# Side-chain chemistry of an antibody Fv modeled against a MarR family regulator

A protein surface that mixes exposed carboxylates with small nonpolar patches poses a chemical problem: a binder must compensate polar groups for the water they lose while fitting closely against the hydrocarbon between them. The site examined here, formed by loops and helices of a MarR family transcriptional regulator from Pseudomonadota, was of this kind. All structures and binding effects were estimated by modeling, and none was tested experimentally.

Target sequence, possibly a single domain: MFTVQRIYAYRPDPEQTAVFIDRLYPRGIRKEVFATALWLKDITPSANLRRWYHENPAEHFDGFVSRYHEELHGDTEQTAIRQLLELERQHGSILLLTAVKDPHHSHVSALEQFLGTSFEYRD

Starting Fv: VH: DVKLVESGGGLVKLGGSLKLSCAASGFTFSYFIMSWVRQTPEKRLELVATIKGSKGTIYHPDTMKGRFTISRDNAKNTLYLQMSSLKSEDTALYYCARRVASYTIPMDYWGQGTTLTVSS VL: DVVMTQTPLSLPVSLGDPASISCRSSQSLVNSFGFTFLHWYLQKPGQSPKLLIYKMPPDDSGVPDKFSGSGSGTDFTLKISRVEAEDQGVYFCSQTLKDPITFGGGTKLEIK

Binder residues are marked HC (heavy chain) or LC (light chain), and unmarked residues belong to the target. Numbering is sequential along each chain and follows no antibody scheme. In the starting model, CDR-H1 lay against Pro12, Glu32 and Thr36, CDR-H2 against Glu15, and CDR-H3 against Pro14 and Thr36. CDR-L1 met Arg82, Gln83 and Glu86, while CDR-L2 reached Tyr25, Phe34 and Lys41. Each mutant was built on the best design so far and compared with it.

1. Predicted affinity improved greatly with HC p.Ser102Asn, in CDR-H3. The serine had only grazed Thr36 and Leu38, whereas the asparagine hydrogen-bonded to the backbone of Ala37 and packed against Ala37 and Leu38. The longer amide probably reached a loop backbone group that the hydroxyl could not. The mutation was carried forward.

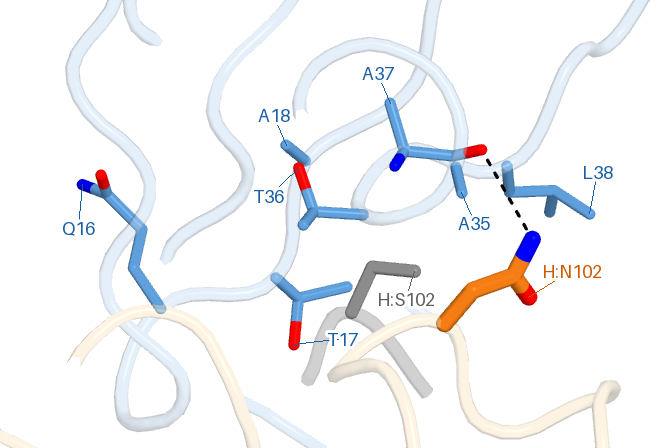
HC p.Ser102Asn near Thr36, Ala37 and Leu38, with the old side chain gray, the new one orange and target residues blue. Dashes in these pictures mark polar contacts in a single prediction; the description keeps to bonds found in a majority of the models.

2. When HC p.Tyr31Trp/p.Phe32Asp was assessed, it was predicted to underperform the best design so far by a wide margin. In CDR-H1, HC Tyr31 had packed against Pro12 and Glu32, and HC Phe32 against Glu32. The mutant could not be placed reliably. A bulkier ring or a carboxylate near Glu32 might have been responsible, but their effects were not separated.

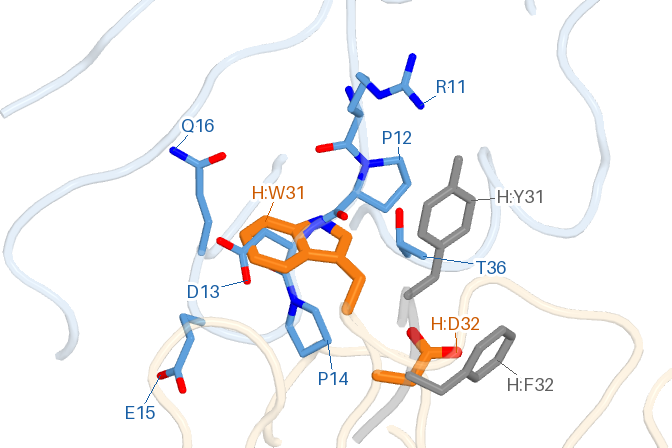
HC p.Tyr31Trp/p.Phe32Asp laid onto the earlier pose, near Pro12, Pro14 and Thr36.

3. HC p.Tyr31Asp/p.Gly53Ser was modeled next and appeared to impair binding severely. No dependable pose emerged. The pair removed the ring lying on Pro12 and Glu32 and added a side chain where the CDR-H2 backbone had bonded to Glu15. Either charge repulsion or crowding was a plausible cause.

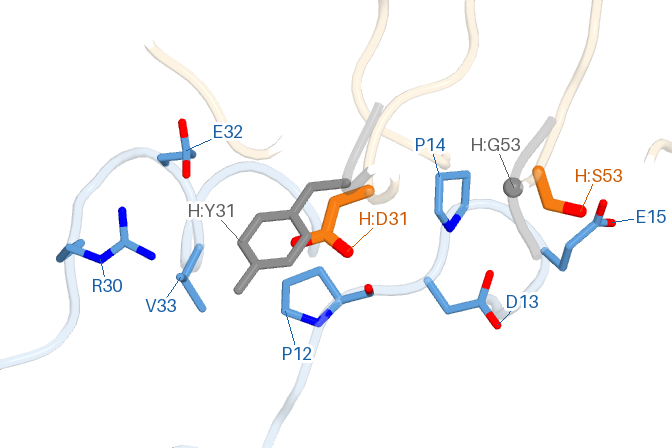
HC p.Tyr31Asp/p.Gly53Ser superimposed on the earlier pose, near Pro12, Glu15 and Glu32.

4. As a variant of the best design so far, HC p.Phe27Tyr was a much weaker predicted binder. Both rings made only marginal contact with Glu32, but the backbone hydrogen bond from HC Gly53 to Glu15 disappeared. The added hydroxyl may have disturbed CDR-H1 and its neighboring loop, although the local contacts did not explain so large a loss.

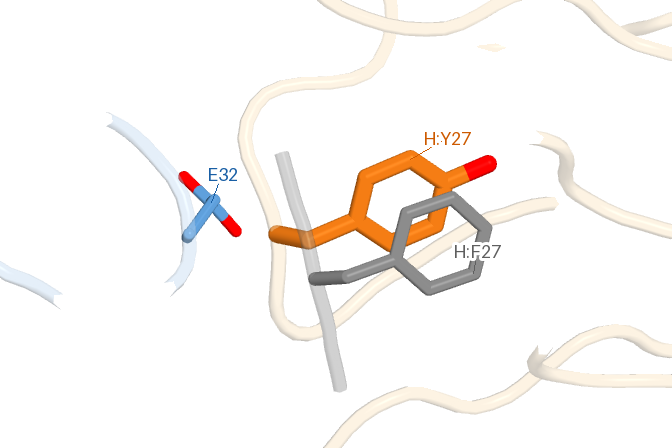
HC p.Phe27Tyr beside Glu32.

5. Computed affinity fell sharply with HC p.Gly53Phe/p.Ser54Leu. The original CDR-H2 residues had hydrogen-bonded to Glu15, through the glycine backbone, and to Asp13. The mutant's position was left uncertain. Large hydrophobic side chains would be poor partners for this acidic loop, though neither mutation could be blamed individually.

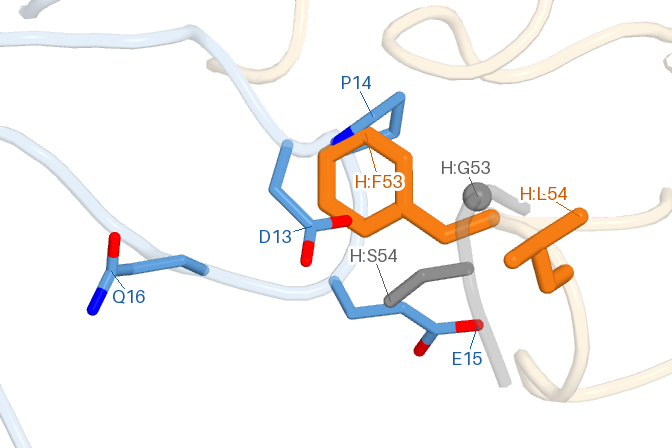
HC p.Gly53Phe/p.Ser54Leu laid onto the earlier pose, near Asp13 and Glu15.

6. On assessment, HC p.Lys55Ile underperformed in the predictions. This CDR-H2 lysine had rested against Glu15, and the isoleucine kept no persistent contact with the target. A long, flexible, positive side chain presumably suited the glutamate better than a short branched one, even without a modeled salt bridge.

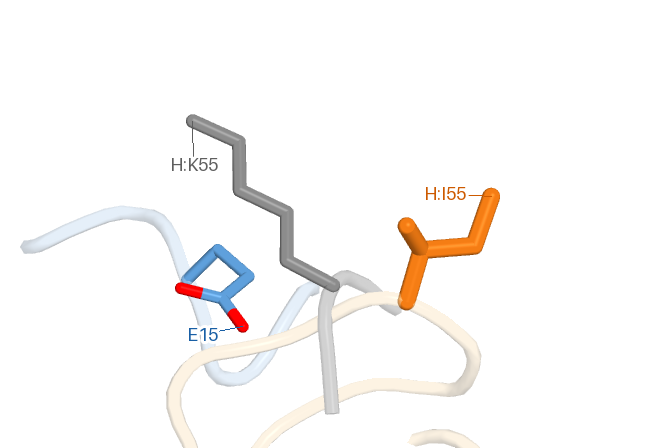
HC p.Lys55Ile beside Glu15.

7. The modeled mutation HC p.Tyr31Gln appeared to weaken binding greatly. With the packing against Pro12 and Glu32 given up, no credible pose was found. This single mutation isolated the position and suggested that a flexible polar amide could not replace the ring's broad surface.

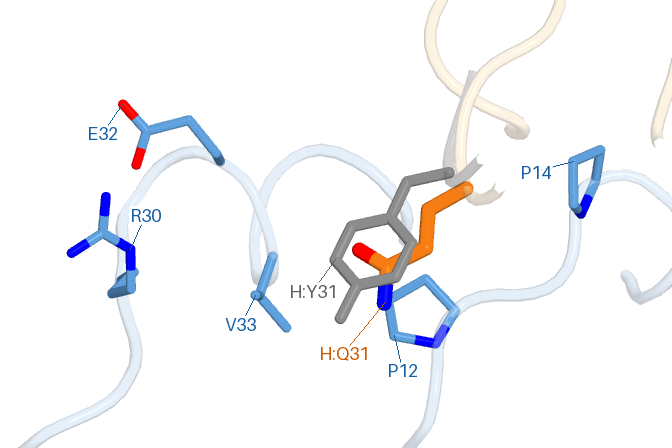
HC p.Tyr31Gln near Pro12, Arg30, Glu32 and Val33.

8. The HC p.Tyr31Arg mutant was expected to be a far weaker binder. Again, the complex could not be modeled with confidence. Arginine might in principle have paired with Glu32, but Arg30 also lay nearby, and a charged group was probably a poor substitute for a ring against Pro12.

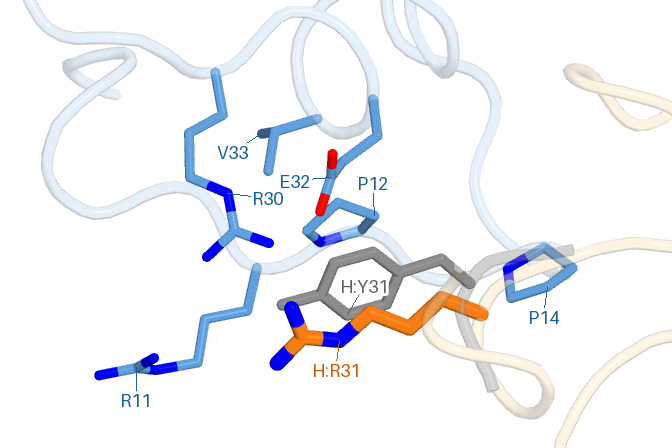
HC p.Tyr31Arg near Pro12, Arg30 and Glu32.

9. For HC p.Ser54Arg/p.Tyr103Lys, predicted affinity was greatly diminished. HC Ser54 had hydrogen-bonded to Asp13, and HC Tyr103, in CDR-H3, had packed against the helical Leu87. The mutant had no reliable placement. Arginine may have been too long for the serine's position, or lysine too polar for the leucine surface.

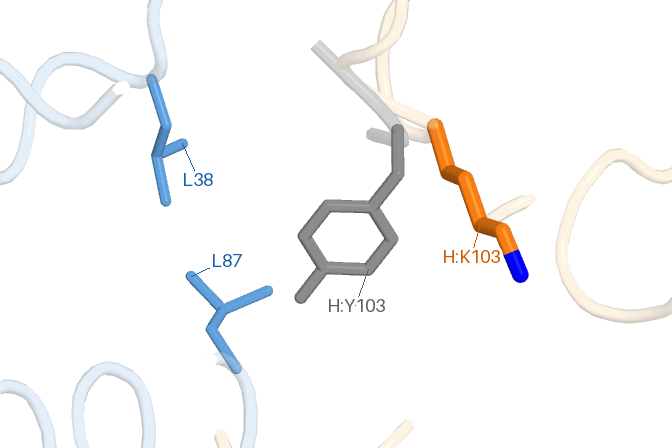
HC p.Tyr103Lys near Leu38 and Leu87.

10. HC p.Phe27His/LC p.Pro58Lys was assessed and predicted to outperform the best design so far. The histidine only brushed Glu32, as the phenylalanine had, and by this stage neither proline nor lysine at LC position 58, in CDR-L2, held a steady target contact. The contacts therefore did not explain the gain, which could not be assigned to either mutation. Both were carried forward.

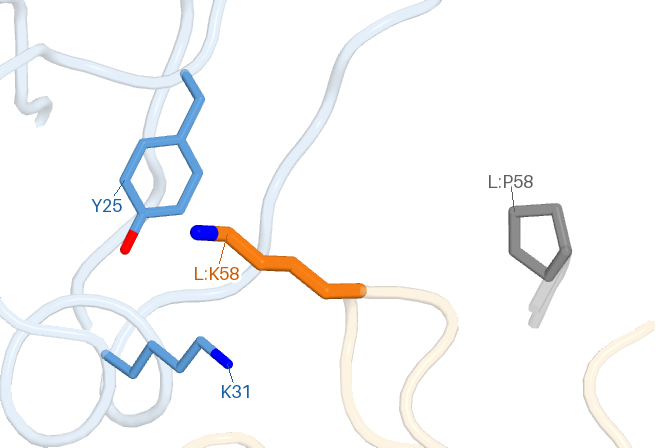
LC p.Pro58Lys near Tyr25 and Lys31, with the old binder laid onto the new pose.

11. In the model, HC p.Ile33Phe appeared to impair binding markedly. The CDR-H1 isoleucine had made only light contact with Pro14, and the phenylalanine mutant gave no trustworthy pose. The larger, rigid ring may have crowded Pro14 or the surrounding binder loops; a light contact need not mean spare room.

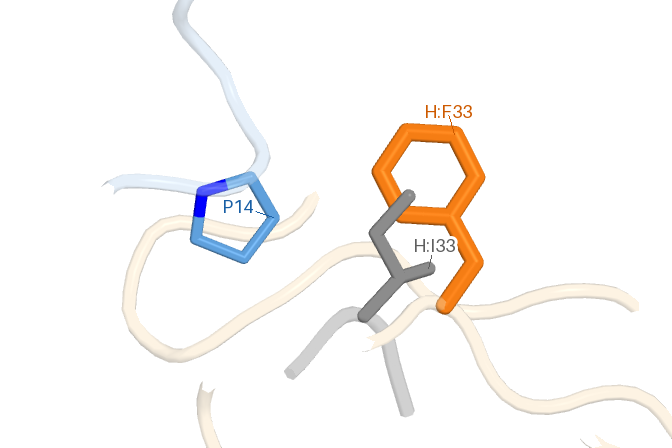
HC p.Ile33Phe beside Pro14.

12. Relative to the best design so far, LC p.Phe33Glu was a weaker predicted binder. The CDR-L1 phenylalanine had lain across Arg82, Gln83 and Glu86, whereas the glutamate retained only the Arg82 contact. Any attraction to the arginine was apparently outweighed by lost packing along the helix, and perhaps by repulsion from Glu86.

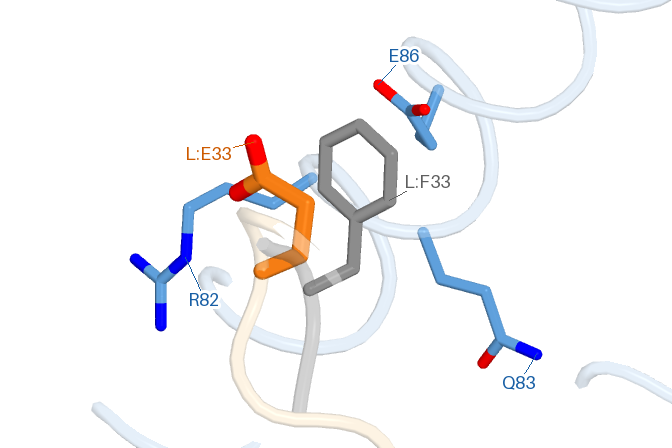
LC p.Phe33Glu near Arg82, Gln83 and Glu86, with the old binder laid onto the new pose.

13. Modeled affinity dropped steeply with HC p.Tyr31Phe/p.Val100Lys. The phenylalanine preserved the tyrosine's packing against Pro12, Glu32 and Val33 and also reached Thr36. In CDR-H3, the valine had packed against Ala35 and Thr36, but the lysine scarcely met Ala35, and HC Tyr103 lost its hydrogen bond to Gln83. These changes pointed toward the lysine, although a cost from removing the tyrosine hydroxyl could not be excluded.

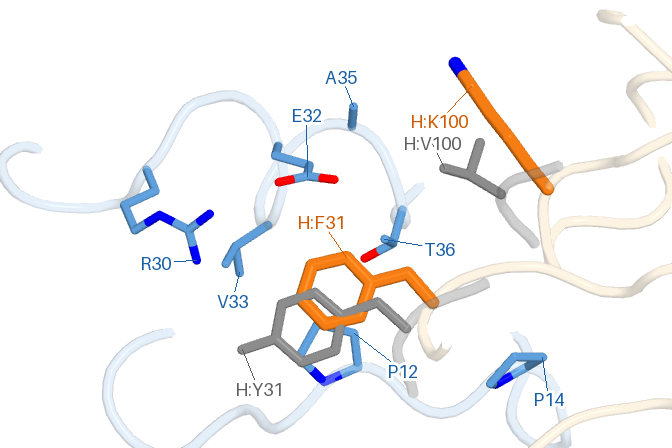
HC p.Tyr31Phe/p.Val100Lys near Pro12, Glu32, Val33, Ala35 and Thr36.

14. Assessment of HC p.Asn102Tyr predicted that it would fall far short of the best design so far. The asparagine had bonded to the Ala37 backbone and packed against Ala37 and Leu38; with tyrosine, the pose was unresolved. Together with the first mutant, this suggested a position where serine was too short, tyrosine too bulky and an amide well matched.

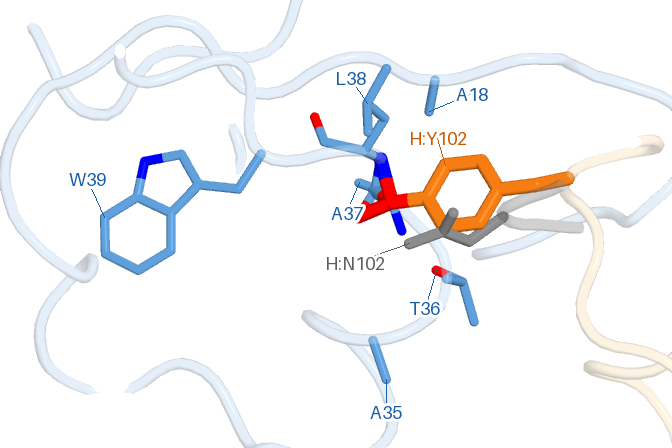
HC p.Asn102Tyr near Thr36, Ala37 and Leu38.

15. When modeled, HC p.Phe32Tyr appeared to enhance binding. The phenylalanine by then only skimmed Pro14 and Glu32, whereas the tyrosine hydrogen-bonded to Glu32. The backbone of HC Gly56 also gained a hydrogen bond to Glu15. The hydroxyl probably supplied a donor for the carboxylate while leaving the ring in place. The mutation was carried forward.

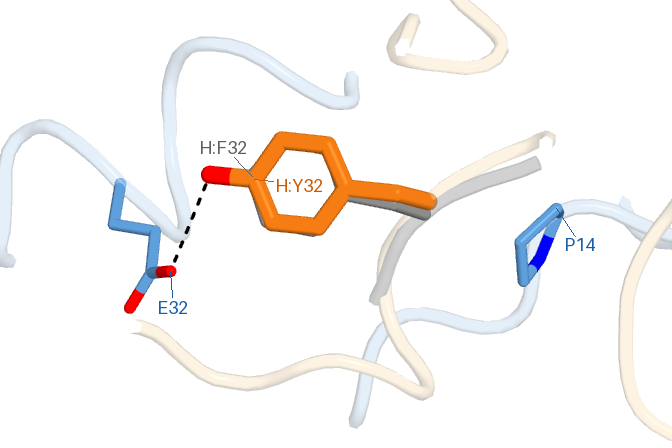
HC p.Phe32Tyr near Pro14 and Glu32.

16. As a variant of this updated design, HC p.Tyr31Met was computed to bind more weakly. The tyrosine had packed against Pro12, Glu32, Val33 and Thr36 and hydrogen-bonded to Arg30. Methionine kept the packing except at Thr36 but lost the hydrogen bond. Bonds from HC Thr28 to Glu32 and from HC Ser54 to Asp13 also vanished, although HC Asn102 gained a bond to the Ala35 backbone and packing against Thr36. A flexible nonpolar chain thus seemed only a partial replacement for the phenol.

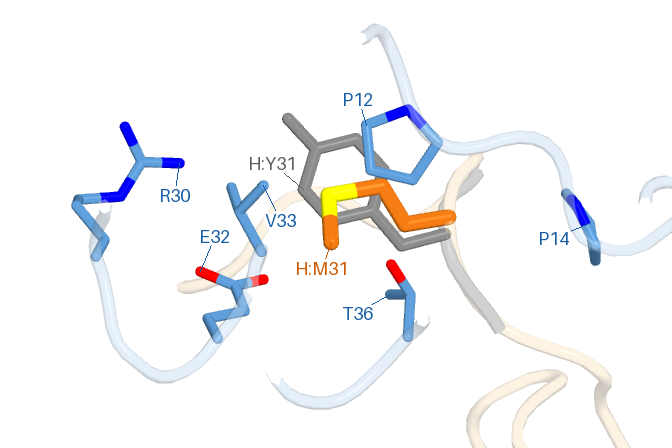
HC p.Tyr31Met near Pro12, Arg30, Glu32, Val33 and Thr36.

17. Predicted affinity declined with HC p.Ser54Tyr. The serine had hydrogen-bonded to Asp13, while the tyrosine made no lasting target contact. New packing of HC Lys52 against Pro14 and LC Phe35 against Gln83 did not compensate. The tyrosine hydroxyl was probably held too far from the backbone to serve the same aspartate.

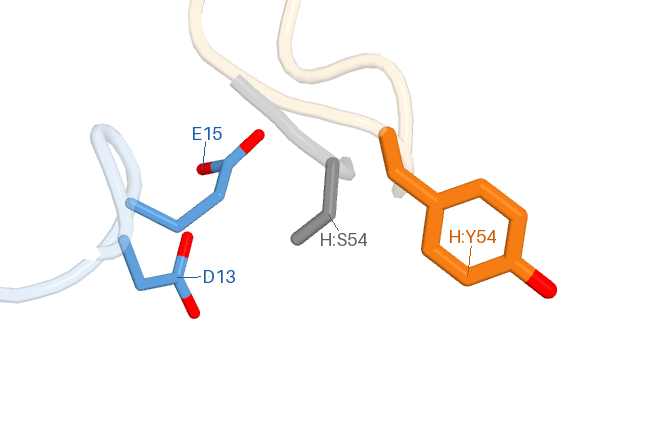
HC p.Ser54Tyr near Asp13 and Glu15.

The best design overall was mutant 15, which carried HC p.Phe27His/p.Phe32Tyr/p.Ser102Asn and LC p.Pro58Lys. It was predicted to bind far better than the starting Fv, with a confidently modeled interface.

Final Fv: VH: DVKLVESGGGLVKLGGSLKLSCAASGHTFSYYIMSWVRQTPEKRLELVATIKGSKGTIYHPDTMKGRFTISRDNAKNTLYLQMSSLKSEDTALYYCARRVANYTIPMDYWGQGTTLTVSS VL: DVVMTQTPLSLPVSLGDPASISCRSSQSLVNSFGFTFLHWYLQKPGQSPKLLIYKMPKDDSGVPDKFSGSGSGTDFTLKISRVEAEDQGVYFCSQTLKDPITFGGGTKLEIK

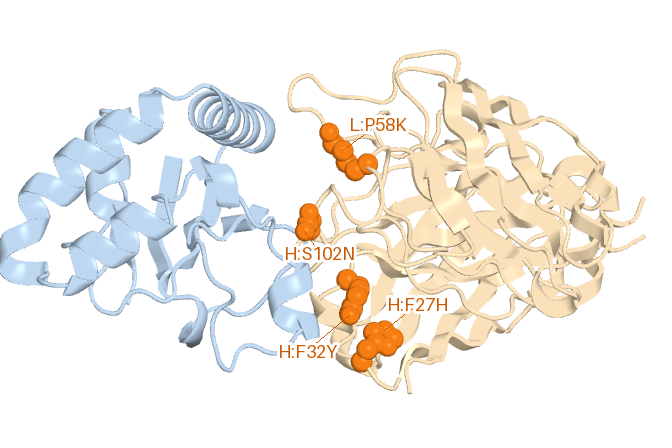
The final complex, with the target pale blue, the binder pale orange and side chains differing from the start shown as orange spheres.

The predictions favored an interface carried mainly by the heavy chain, with hydrogen-bonding groups placed closely against the target's carboxylates. Glu32 was served by HC Thr28 and HC Tyr32, and Asp13 by the short hydroxyl side chain of HC Ser54. Glu15 was held by the backbone of HC Gly53, HC Gly56 and HC Thr57 and by the threonine's side chain, with HC Lys52 and HC Lys55 alongside. The Ala37 backbone was best matched by a compact amide at HC position 102.

The favored packing came from HC Tyr31 over Pro12, Glu32, Val33 and Thr36, with a hydrogen bond to Arg30, and from LC Phe33 along Gln83 and Glu86. HC Val100 and HC Ala101 supplied small nonpolar contacts to Thr36 and Pro14, while HC Tyr103 joined Gln83 and Leu87. The models argued against replacing HC Tyr31, HC Lys55 or LC Phe33 with the residues tried, against large rings at HC positions 33, 54 and 102, and against tyrosine at HC position 27. Less certainly, because the evidence came from paired mutations, they also disfavored a side chain at HC position 53, aspartate at HC position 32 and lysine at HC positions 100 and 103.